The target is a DUF2750 domain-containing protein from Bacillales.

Target sequence: MKFIKKFVNKYFSNDMDIFADRLGYCTWSEAKADTFHIFIQPPDLDWYITKLPDNSWAVWNEEGYSPFAFQIFPTWYEAIRTLRNVFEEGNIPEEYWGPEGYENGDDPFSKLPDKSKKIKF

Starting nanobody binder, numbered sequentially along its chain: EVQLVESGGGVVQPGGSLRLSCAASGFTIKYFSMYWYRQAAGIERELIATISSSGRTFYVDSVKGRFTISRDNSENTMYLQMNSLRAEDTGLYYCARFRLYLPFGIYWGQGTLVTVSS

Folding the sequences together gives this model.
Amino acid sequence: MKFIKKFVNKYFSNDMDIFADRLGYCTWSEAKADTFHIFIQPPDLDWYITKLPDNSWAVWNEEGYSPFAFQIFPTWYEAIRTLRNVFEEGNIPEEYWGPEGYENGDDPFSKLPDKSKKIKF
Amino acid sequence: EVQLVESGGGVVQPGGSLRLSCAASGFTIKYFSMYWYRQAAGIERELIATISSSGRTFYVDSVKGRFTISRDNSENTMYLQMNSLRAEDTGLYYCARFRLYLPFGIYWGQGTLVTVSS
């Protein structure tokens, strides 16, 4: 995962926990568990949505350095639609779109993601 | 505040070369992924090349091997070296950067025109 690589390679472990704290989590490990990868902005910039403890949703990406900037949306549907609009404005090839948390045939625009369905390695 | 200004467009014969520049102000280009798009008459802007903050590059197949994206962080400027130009490369060329906060979207330059004609 690119953000795991940046985290390790940048000596910013306290910065990731600071980022997690800004999201309302005690540690990055907890925040990461509620974080869903959405798309890759070519060539390698990852975009995420994190479910926050207050049941809102933070949109963020790895641009710059941790702690990353983020924006909060009241619902998943507002967050994912916002990211889809960015993706389409950028005319990014569809192969880069792939929201986590779903099974084949699920529609991210009508169904909440499930962290138990994230791909584990 | 954020501004992107393209330059270097012009008229060139097939097989020729041009170098485009994108001068950035209001932000430090080194910290952002930067993008080149082109727009031929009557179609949507298409992404053609990108350079990440780490220096990794991406090219669409139609320009791969002919175009090279680069940047000079000390001059806060991105470049597109275009070689072996073809008629289908004719269009407006835009540099771009994605916005990190609402409204999410893209900062665009005004574009620089490239015309490839005999």
């Amino acid at each position: 995962m690119k953000f795991i690589k940046k985290f390790v390679n940048k000596y910013f472990s306290n910065d990731m926990d600071i980022f997690a704290d800004r999201l309302g989590y005690c540690t990055w490990s907890e925040a990461k568990a509620d974080t869903f990868h959405i798309f890759i902005q070519p060539p390698d910039l990852d975009w995420y949505i994190t479910k926050l403890p207050d049941n809102s949703w933070a949109v963020w990406n790895e641009e710059g350095y941790s702690p990353f900037a983020f924006q909060i949306f009241p619902t998943w549907y507002e967050a994912i639609r916002t990211l889809r609009n960015v993706f389409e404005e950028g005319n990014i090839p569809e192969e880069y779109w792939g929201p986590e948390g779903y099974e084949n045939g699920d529609d991210p625009f009508s169904k909440l993601p499930d962290k138990s369905k994230k791909i584990k390695f | 505040e954020v501004q992107l200004v393209e330059s270097g467009g012009g008229v060139v014969q097939p097989g020729g070369s041009l170098r485009l520049s994108c001068a950035a102000s209001g932000f430090t280009i080194k910290y952002f992924s930067m993008y080149w798009y082109r727009q031929a008459a009557g179609i949507e802007r298409e992404l053609i090349a990108t350079i990440s903050s780490s220096g990794r590059t991406f090219y669409v197949d139609s320009v791969k091997g002919r175009f090279t994206i680069s940047r000079d962080n000390s001059e806060n400027t991105m470049y597109l070296q275009m070689n072996s130009l073809r008629a289908e490369d004719t269009g407006l060329y835009y540099c771009a950067r994605f916005r990190l906060y609402l409204p999410f979207g893209i900062y665009w330059g005004q574009g620089t025109l490239v015309t490839v004609s005999s």

All structures and binding effects described here are computed, not measured.

Q: What does F98S, in CDR3, do to the binding of the starting design?

A: It impairs predicted binding, so the start remains the baseline. The binder's F98 rests against target Q41, W47, V86 and I92. Serine trades these contacts for a hydrogen bond to target E63, and the binder shifts position. A small polar group probably cannot fill this largely hydrophobic site.

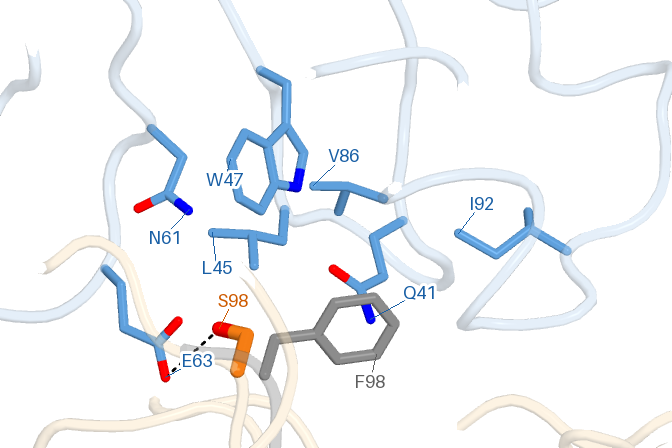
F98S, with the old side chain gray, the new one orange and target residues, including Q41, W47 and E63, blue. Dashes in these pictures mark polar contacts in a single prediction; the text follows the consensus of the predictions, so the two can differ.

Q: Does F98T reduce the binder's affinity for the target?

A: Yes, it reduces predicted affinity. The mutant has no reliable modelled placement, but threonine, like serine, seems too small and polar to replace the ring against target W47 and V86.

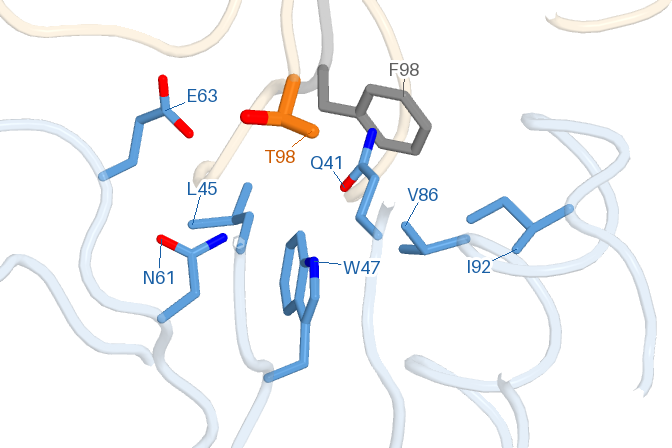
F98T among target Q41, W47, V86 and I92.

Q: If you tried F58E/F98P/Y101L, what outcome for binding would you anticipate?

A: A steep decline is predicted, with the new contacts uncertain. The edits remove the aromatic rings lying on target P42 and P43 (binder F58) and on target W47 (binder F98), while binder Y101 only grazes target Q71. No single edit can be blamed.

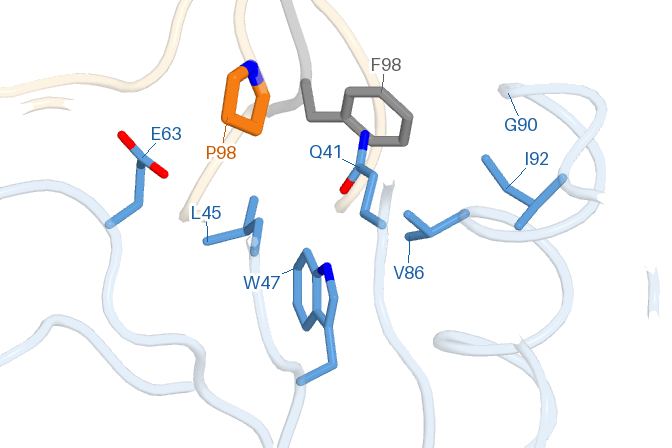
F98P near target Q41, W47, V86 and I92.

Q: Is the Y101L/G105T/I106T mutant going to bind the target worse?

A: No, it is expected to bind about equally, and the baseline stays. In CDR3, L101 now meets target A69, while T105 and T106 only brush target E89, against which I106 sat more fully. Elsewhere, gains such as binder S52 bonding to target D44 may offset losses such as binder F104 leaving target V59.

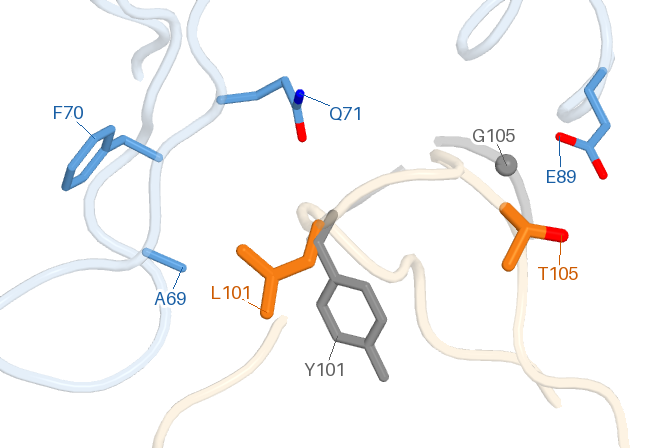
Y101L/G105T beside target A69, F70, Q71 and E89.

Q: How does T50M/F104N/I106R affect binding?

A: It severely impairs predicted binding and leaves no dependable bound structure. In the baseline, binder T50 touches target P42 and P43, binder I106 touches target E89, and binder F104 nestles among target W47, V59, Q71, F73, T82 and V86. Asparagine in that mostly nonpolar pocket is a plausible cause, though the other edits may contribute.

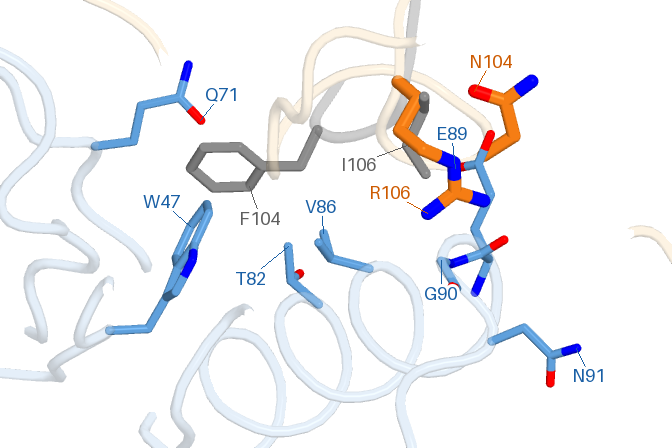
F104N/I106R, overlaid on the baseline's pose, with target W47, Q71, V86 and E89.

Q: Does F32K, in CDR1, lower affinity?

A: No, predicted affinity stays about as it is, and the edit is not kept. Lysine lies against target E63 as phenylalanine did. Elsewhere, binder R97 gains a salt bridge to that glutamate and binder L100 reaches target W47, without a net benefit.

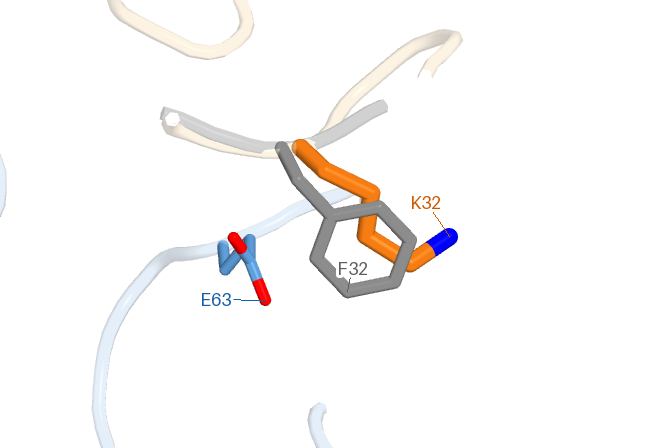
F32K next to target E63.

Q: What would you anticipate from S33E/R56H/F58Y?

A: A large predicted decline, with no trustworthy docking. In the baseline, binder S33 bonds through its backbone to target E63, binder R56 forms a salt bridge with target D44, and binder F58 covers target P42 and P43. Adding negative charge and removing positive charge may suit this acidic surface poorly, but the edits are not tested separately.

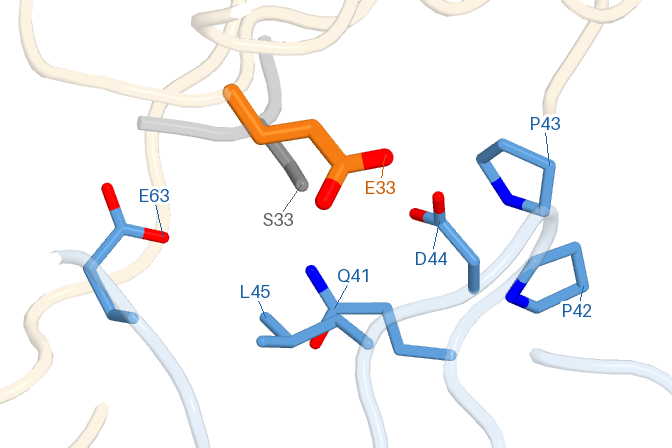
S33E near target P43, D44, L45 and E63.

Q: Will the mutant carrying only I106T bind worse?

A: Yes, it is predicted to bind worse, and its placement is uncertain. Threonine offers less nonpolar surface than isoleucine to lay against target E89. The same edit is tolerated alongside Y101L/G105T, so its cost seems to depend on its neighbours.

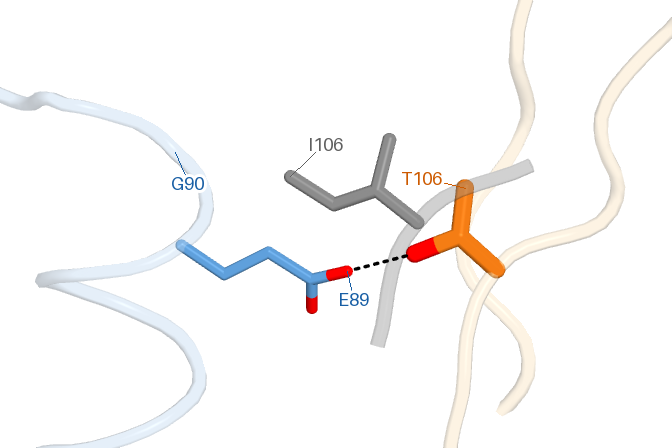
I106T beside target E89 and G90.

Q: What does Y101T, in CDR3, do to binding?

A: It enhances predicted binding and joins the baseline. Both tyrosine and threonine merely skim target Q71, so their own contacts do not explain the gain. The adjacent binder L100 moves from target E63 onto W47, V59 and W60, suggesting an indirect effect through the loop.

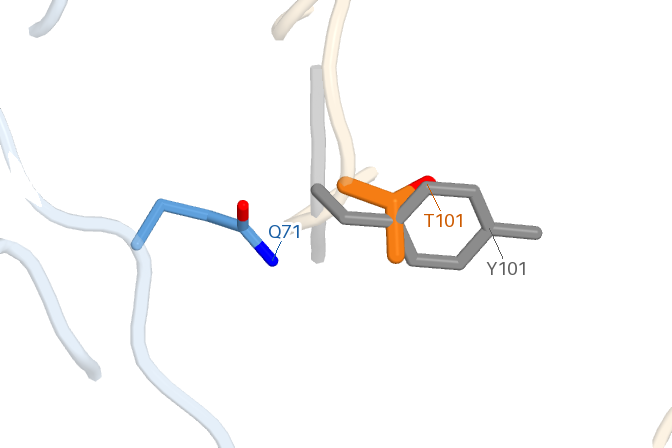
Y101T next to target Q71.

Q: Does adding S53K, in CDR2, reduce affinity?

A: No, it raises predicted affinity, making S53K/Y101T the baseline. Serine has no consistent partner, whereas lysine hydrogen bonds to the backbone of target E62 and G64. Its reach and positive charge probably suit this acidic loop. Binder F32 also gains contact with target G64.

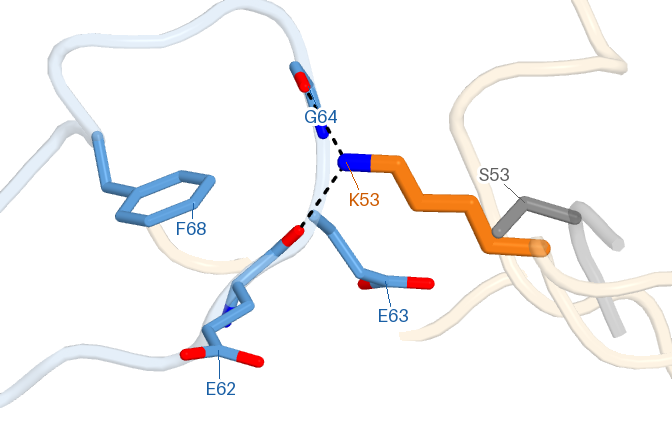
S53K with target E62, E63, G64 and F68.

Q: If you tried Y31L/R56F/G105Q, what would you expect?

A: A sharp decline in predicted binding. Binder L31 keeps tyrosine's contacts with target G64 and Y65. Binder F56 rests on target P43 but forfeits arginine's salt bridge to target D44, which also loses its bond to binder S54. Binder Q105 finds no stable partner, where glycine grazed target V86 and E89. The lost polar contacts may matter, but no edit is isolated.

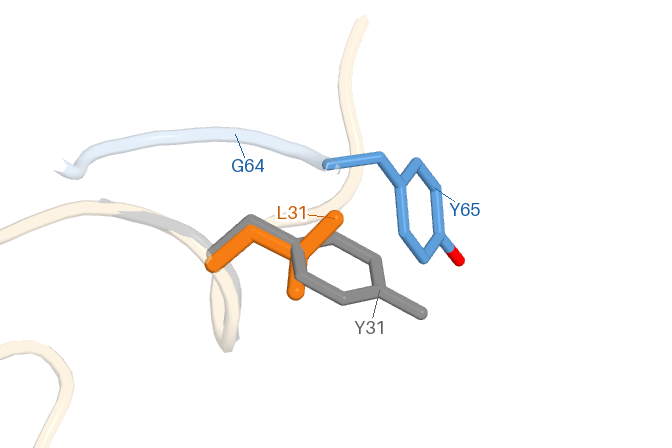
Y31L beside target G64 and Y65.

Q: Is the K53S/L100G/I106T mutant going to bind worse?

A: Yes, far worse by prediction, and its bound arrangement is unresolved. It undoes the helpful lysine, removes the leucine lying on target W47 and W60, and shortens the side chain against target E89. Each could contribute.

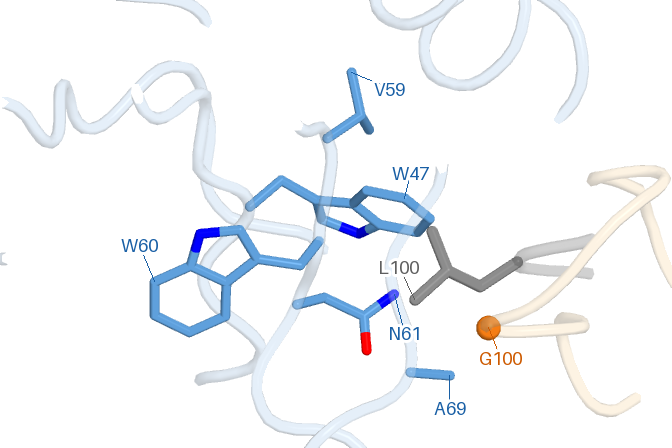
L100G near target W47, V59 and W60.

Q: What effect does F32Q have on binding?

A: It greatly impairs predicted binding. Glutamine keeps the contact with target E63 but not G64, and binder S52 and S54 lose their hydrogen bonds to target D44. In this baseline, the ring may help seat CDR1 and CDR2 together.

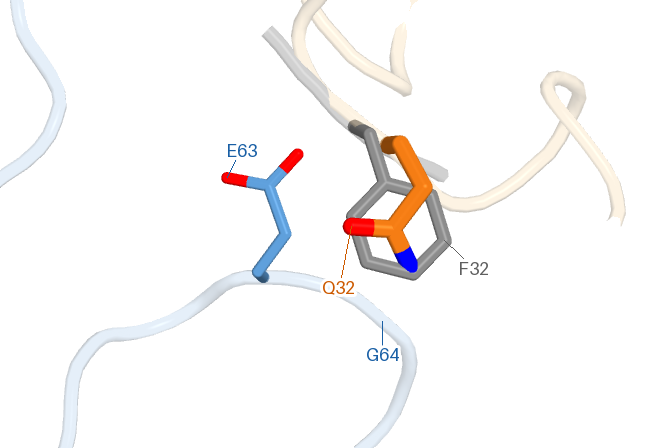
F32Q beside target E63 and G64.

Q: Does I106F weaken affinity?

A: No, computed affinity is about the same, and the baseline holds. Phenylalanine extends isoleucine's contact with target E89 to G90. Meanwhile, binder F98 exchanges target I92 for L45 and binder L100 leaves target W60, so the changes may cancel.

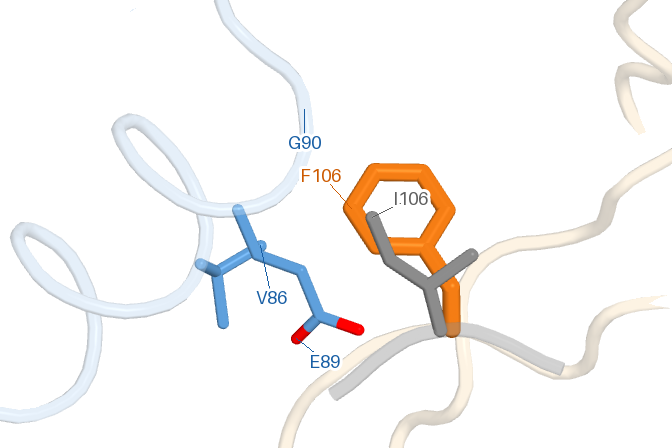
I106F with target V86, E89 and G90.

Q: What outcome would you anticipate for S52F, in CDR2?

A: A large predicted decline. Serine touches target P43 and hydrogen bonds to D44. Phenylalanine spreads across target P43, D44 and L45 but cannot make that bond, and binder S54 loses its own bond to the aspartate. Covering a charged group while removing its polar partners is probably costly.

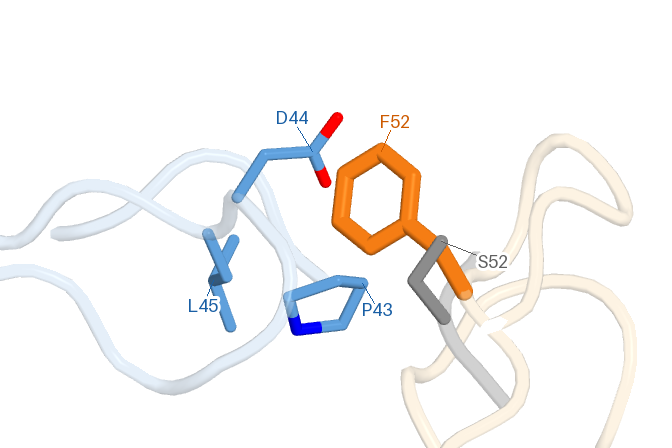
S52F against target P43, D44 and L45.

Q: Will the S33Y mutant bind the target worse?

A: No, about equally in the prediction, and it is not carried forward. This CDR1 position keeps its backbone bond to target E63, while the tyrosine side chain touches target P43, L45 and E63 and bonds to D44. Binder S52 and S54 lose their bonds to that aspartate, so tyrosine seems to substitute for them.

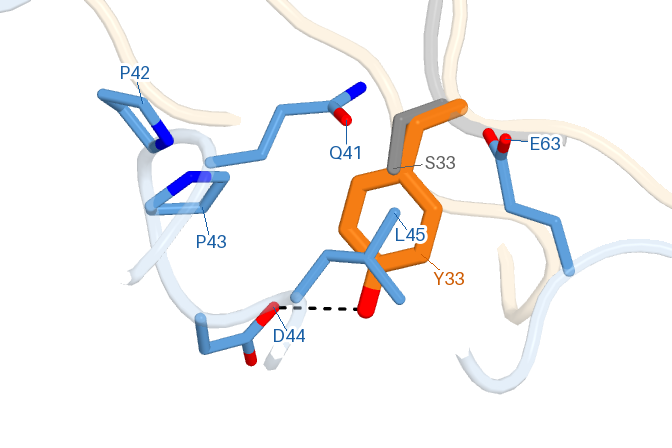
S33Y among target P43, D44, L45 and E63.

Q: What does F32K do to binding when made on the S53K/Y101T baseline?

A: It strongly impairs predicted binding. Lysine again touches target E63, and binder R97 again gains its salt bridge. However, binder positions 31 and 32 stop packing against target G64, and hydrogen bonds from binder S33 to target E63 and binder S52 to target D44 disappear. An edit tolerated earlier apparently disrupts the way these loops now sit.

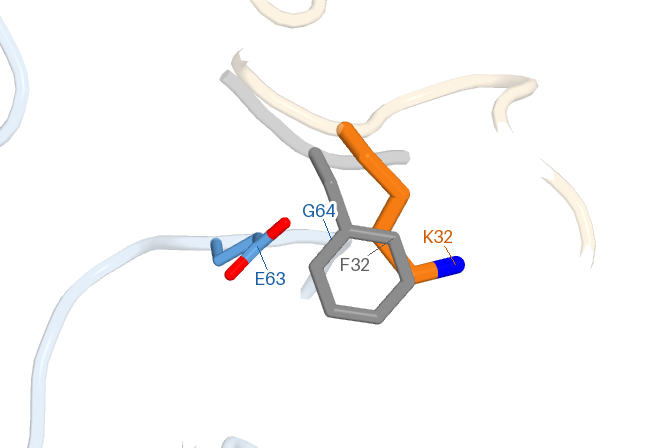
F32K beside target E63 and G64.

Q: Does Y31F reduce affinity?

A: No, it leaves predicted affinity essentially as is, and the baseline keeps tyrosine. Either ring lies on target G64 and Y65, and the backbone bond from CDR1 to target G64 persists. The hydroxyl appears dispensable.

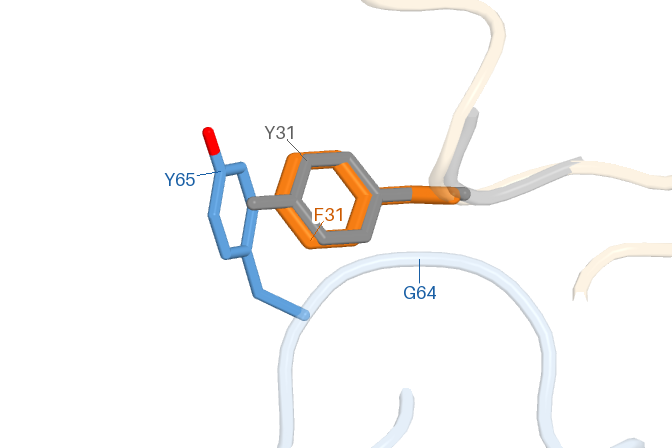
Y31F next to target G64 and Y65.

Q: If you tried F98L/L102P/I106F, all in CDR3, what would you anticipate?

A: A large predicted improvement, and the mutant becomes the baseline. Binder L98 retains target Q41 and W47 while releasing V86, G90 and I92. Binder position 102 moves from target F73 to Q71, and binder F106 covers target G90 as well as E89. Binder T28 and F32 gain contacts with target Y65, although binder R56 loses its salt bridge and binder L100 returns from target W47 and W60 to E63.

Leucine preserves hydrophobic character and proline may stiffen the loop. Since I106F alone changes little, the gain probably needs one or both of the other edits, but their shares are unknown.

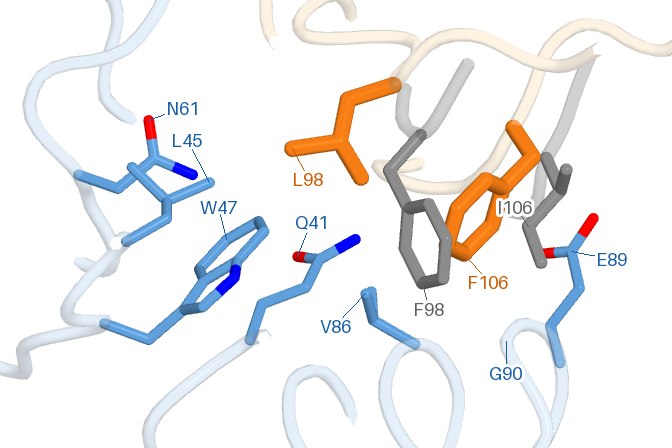
F98L/I106F with target Q41, W47, E89 and G90.

The best design overall is S53K/F98L/Y101T/L102P/I106F, predicted to bind far better than the start.

Its sequence: EVQLVESGGGVVQPGGSLRLSCAASGFTIKYFSMYWYRQAAGIERELIATISKSGRTFYVDSVKGRFTISRDNSENTMYLQMNSLRAEDTGLYYCARLRLTPPFGFYWGQGTLVTVSS

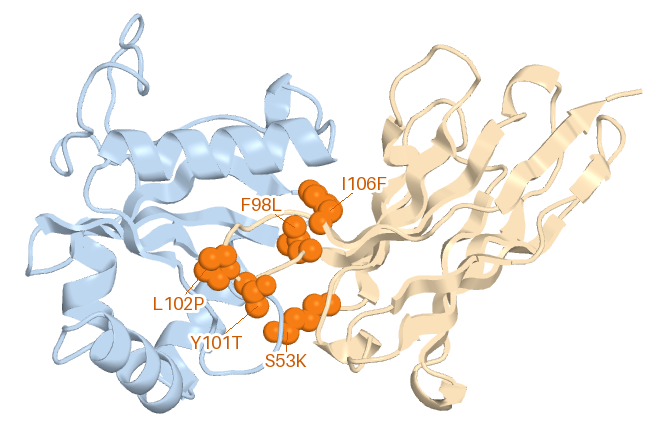
The whole final complex, with the target pale blue, the binder pale orange and side chains that differ from the start as orange spheres.

Against this target, the predictions favor substantial hydrophobic side chains in CDR3: leucine or phenylalanine at 98 against target Q41 and W47, phenylalanine at 104 against target W47 and V59, and isoleucine or phenylalanine at 106 against target E89. Threonine is preferred to tyrosine at binder position 101, and the best combination joins L98, P102 and F106. Framework residues Y35 aside, binder Y37, R45 and W108 add hydrogen bonds to target G90, N91 and E89, though no mutant tests them.

Along the target's acidic loops, the predictions favor lysine at binder position 53 for the backbone of target E62 and G64, and small hydrogen bond donors at 52 and 54 for target D44. In CDR1 they favor phenylalanine at 32 and accept either tyrosine or phenylalanine at 31, beside target G64 and Y65. They disfavor small polar residues at binder position 98, a bulky nonpolar ring at 52, and glutamine or lysine at 32 once S53K/Y101T is present. Less certainly, because these edits come only in groups, they argue against acidic residues at 33 or 58 and against stripping the hydrophobic side chains from 100 or 104.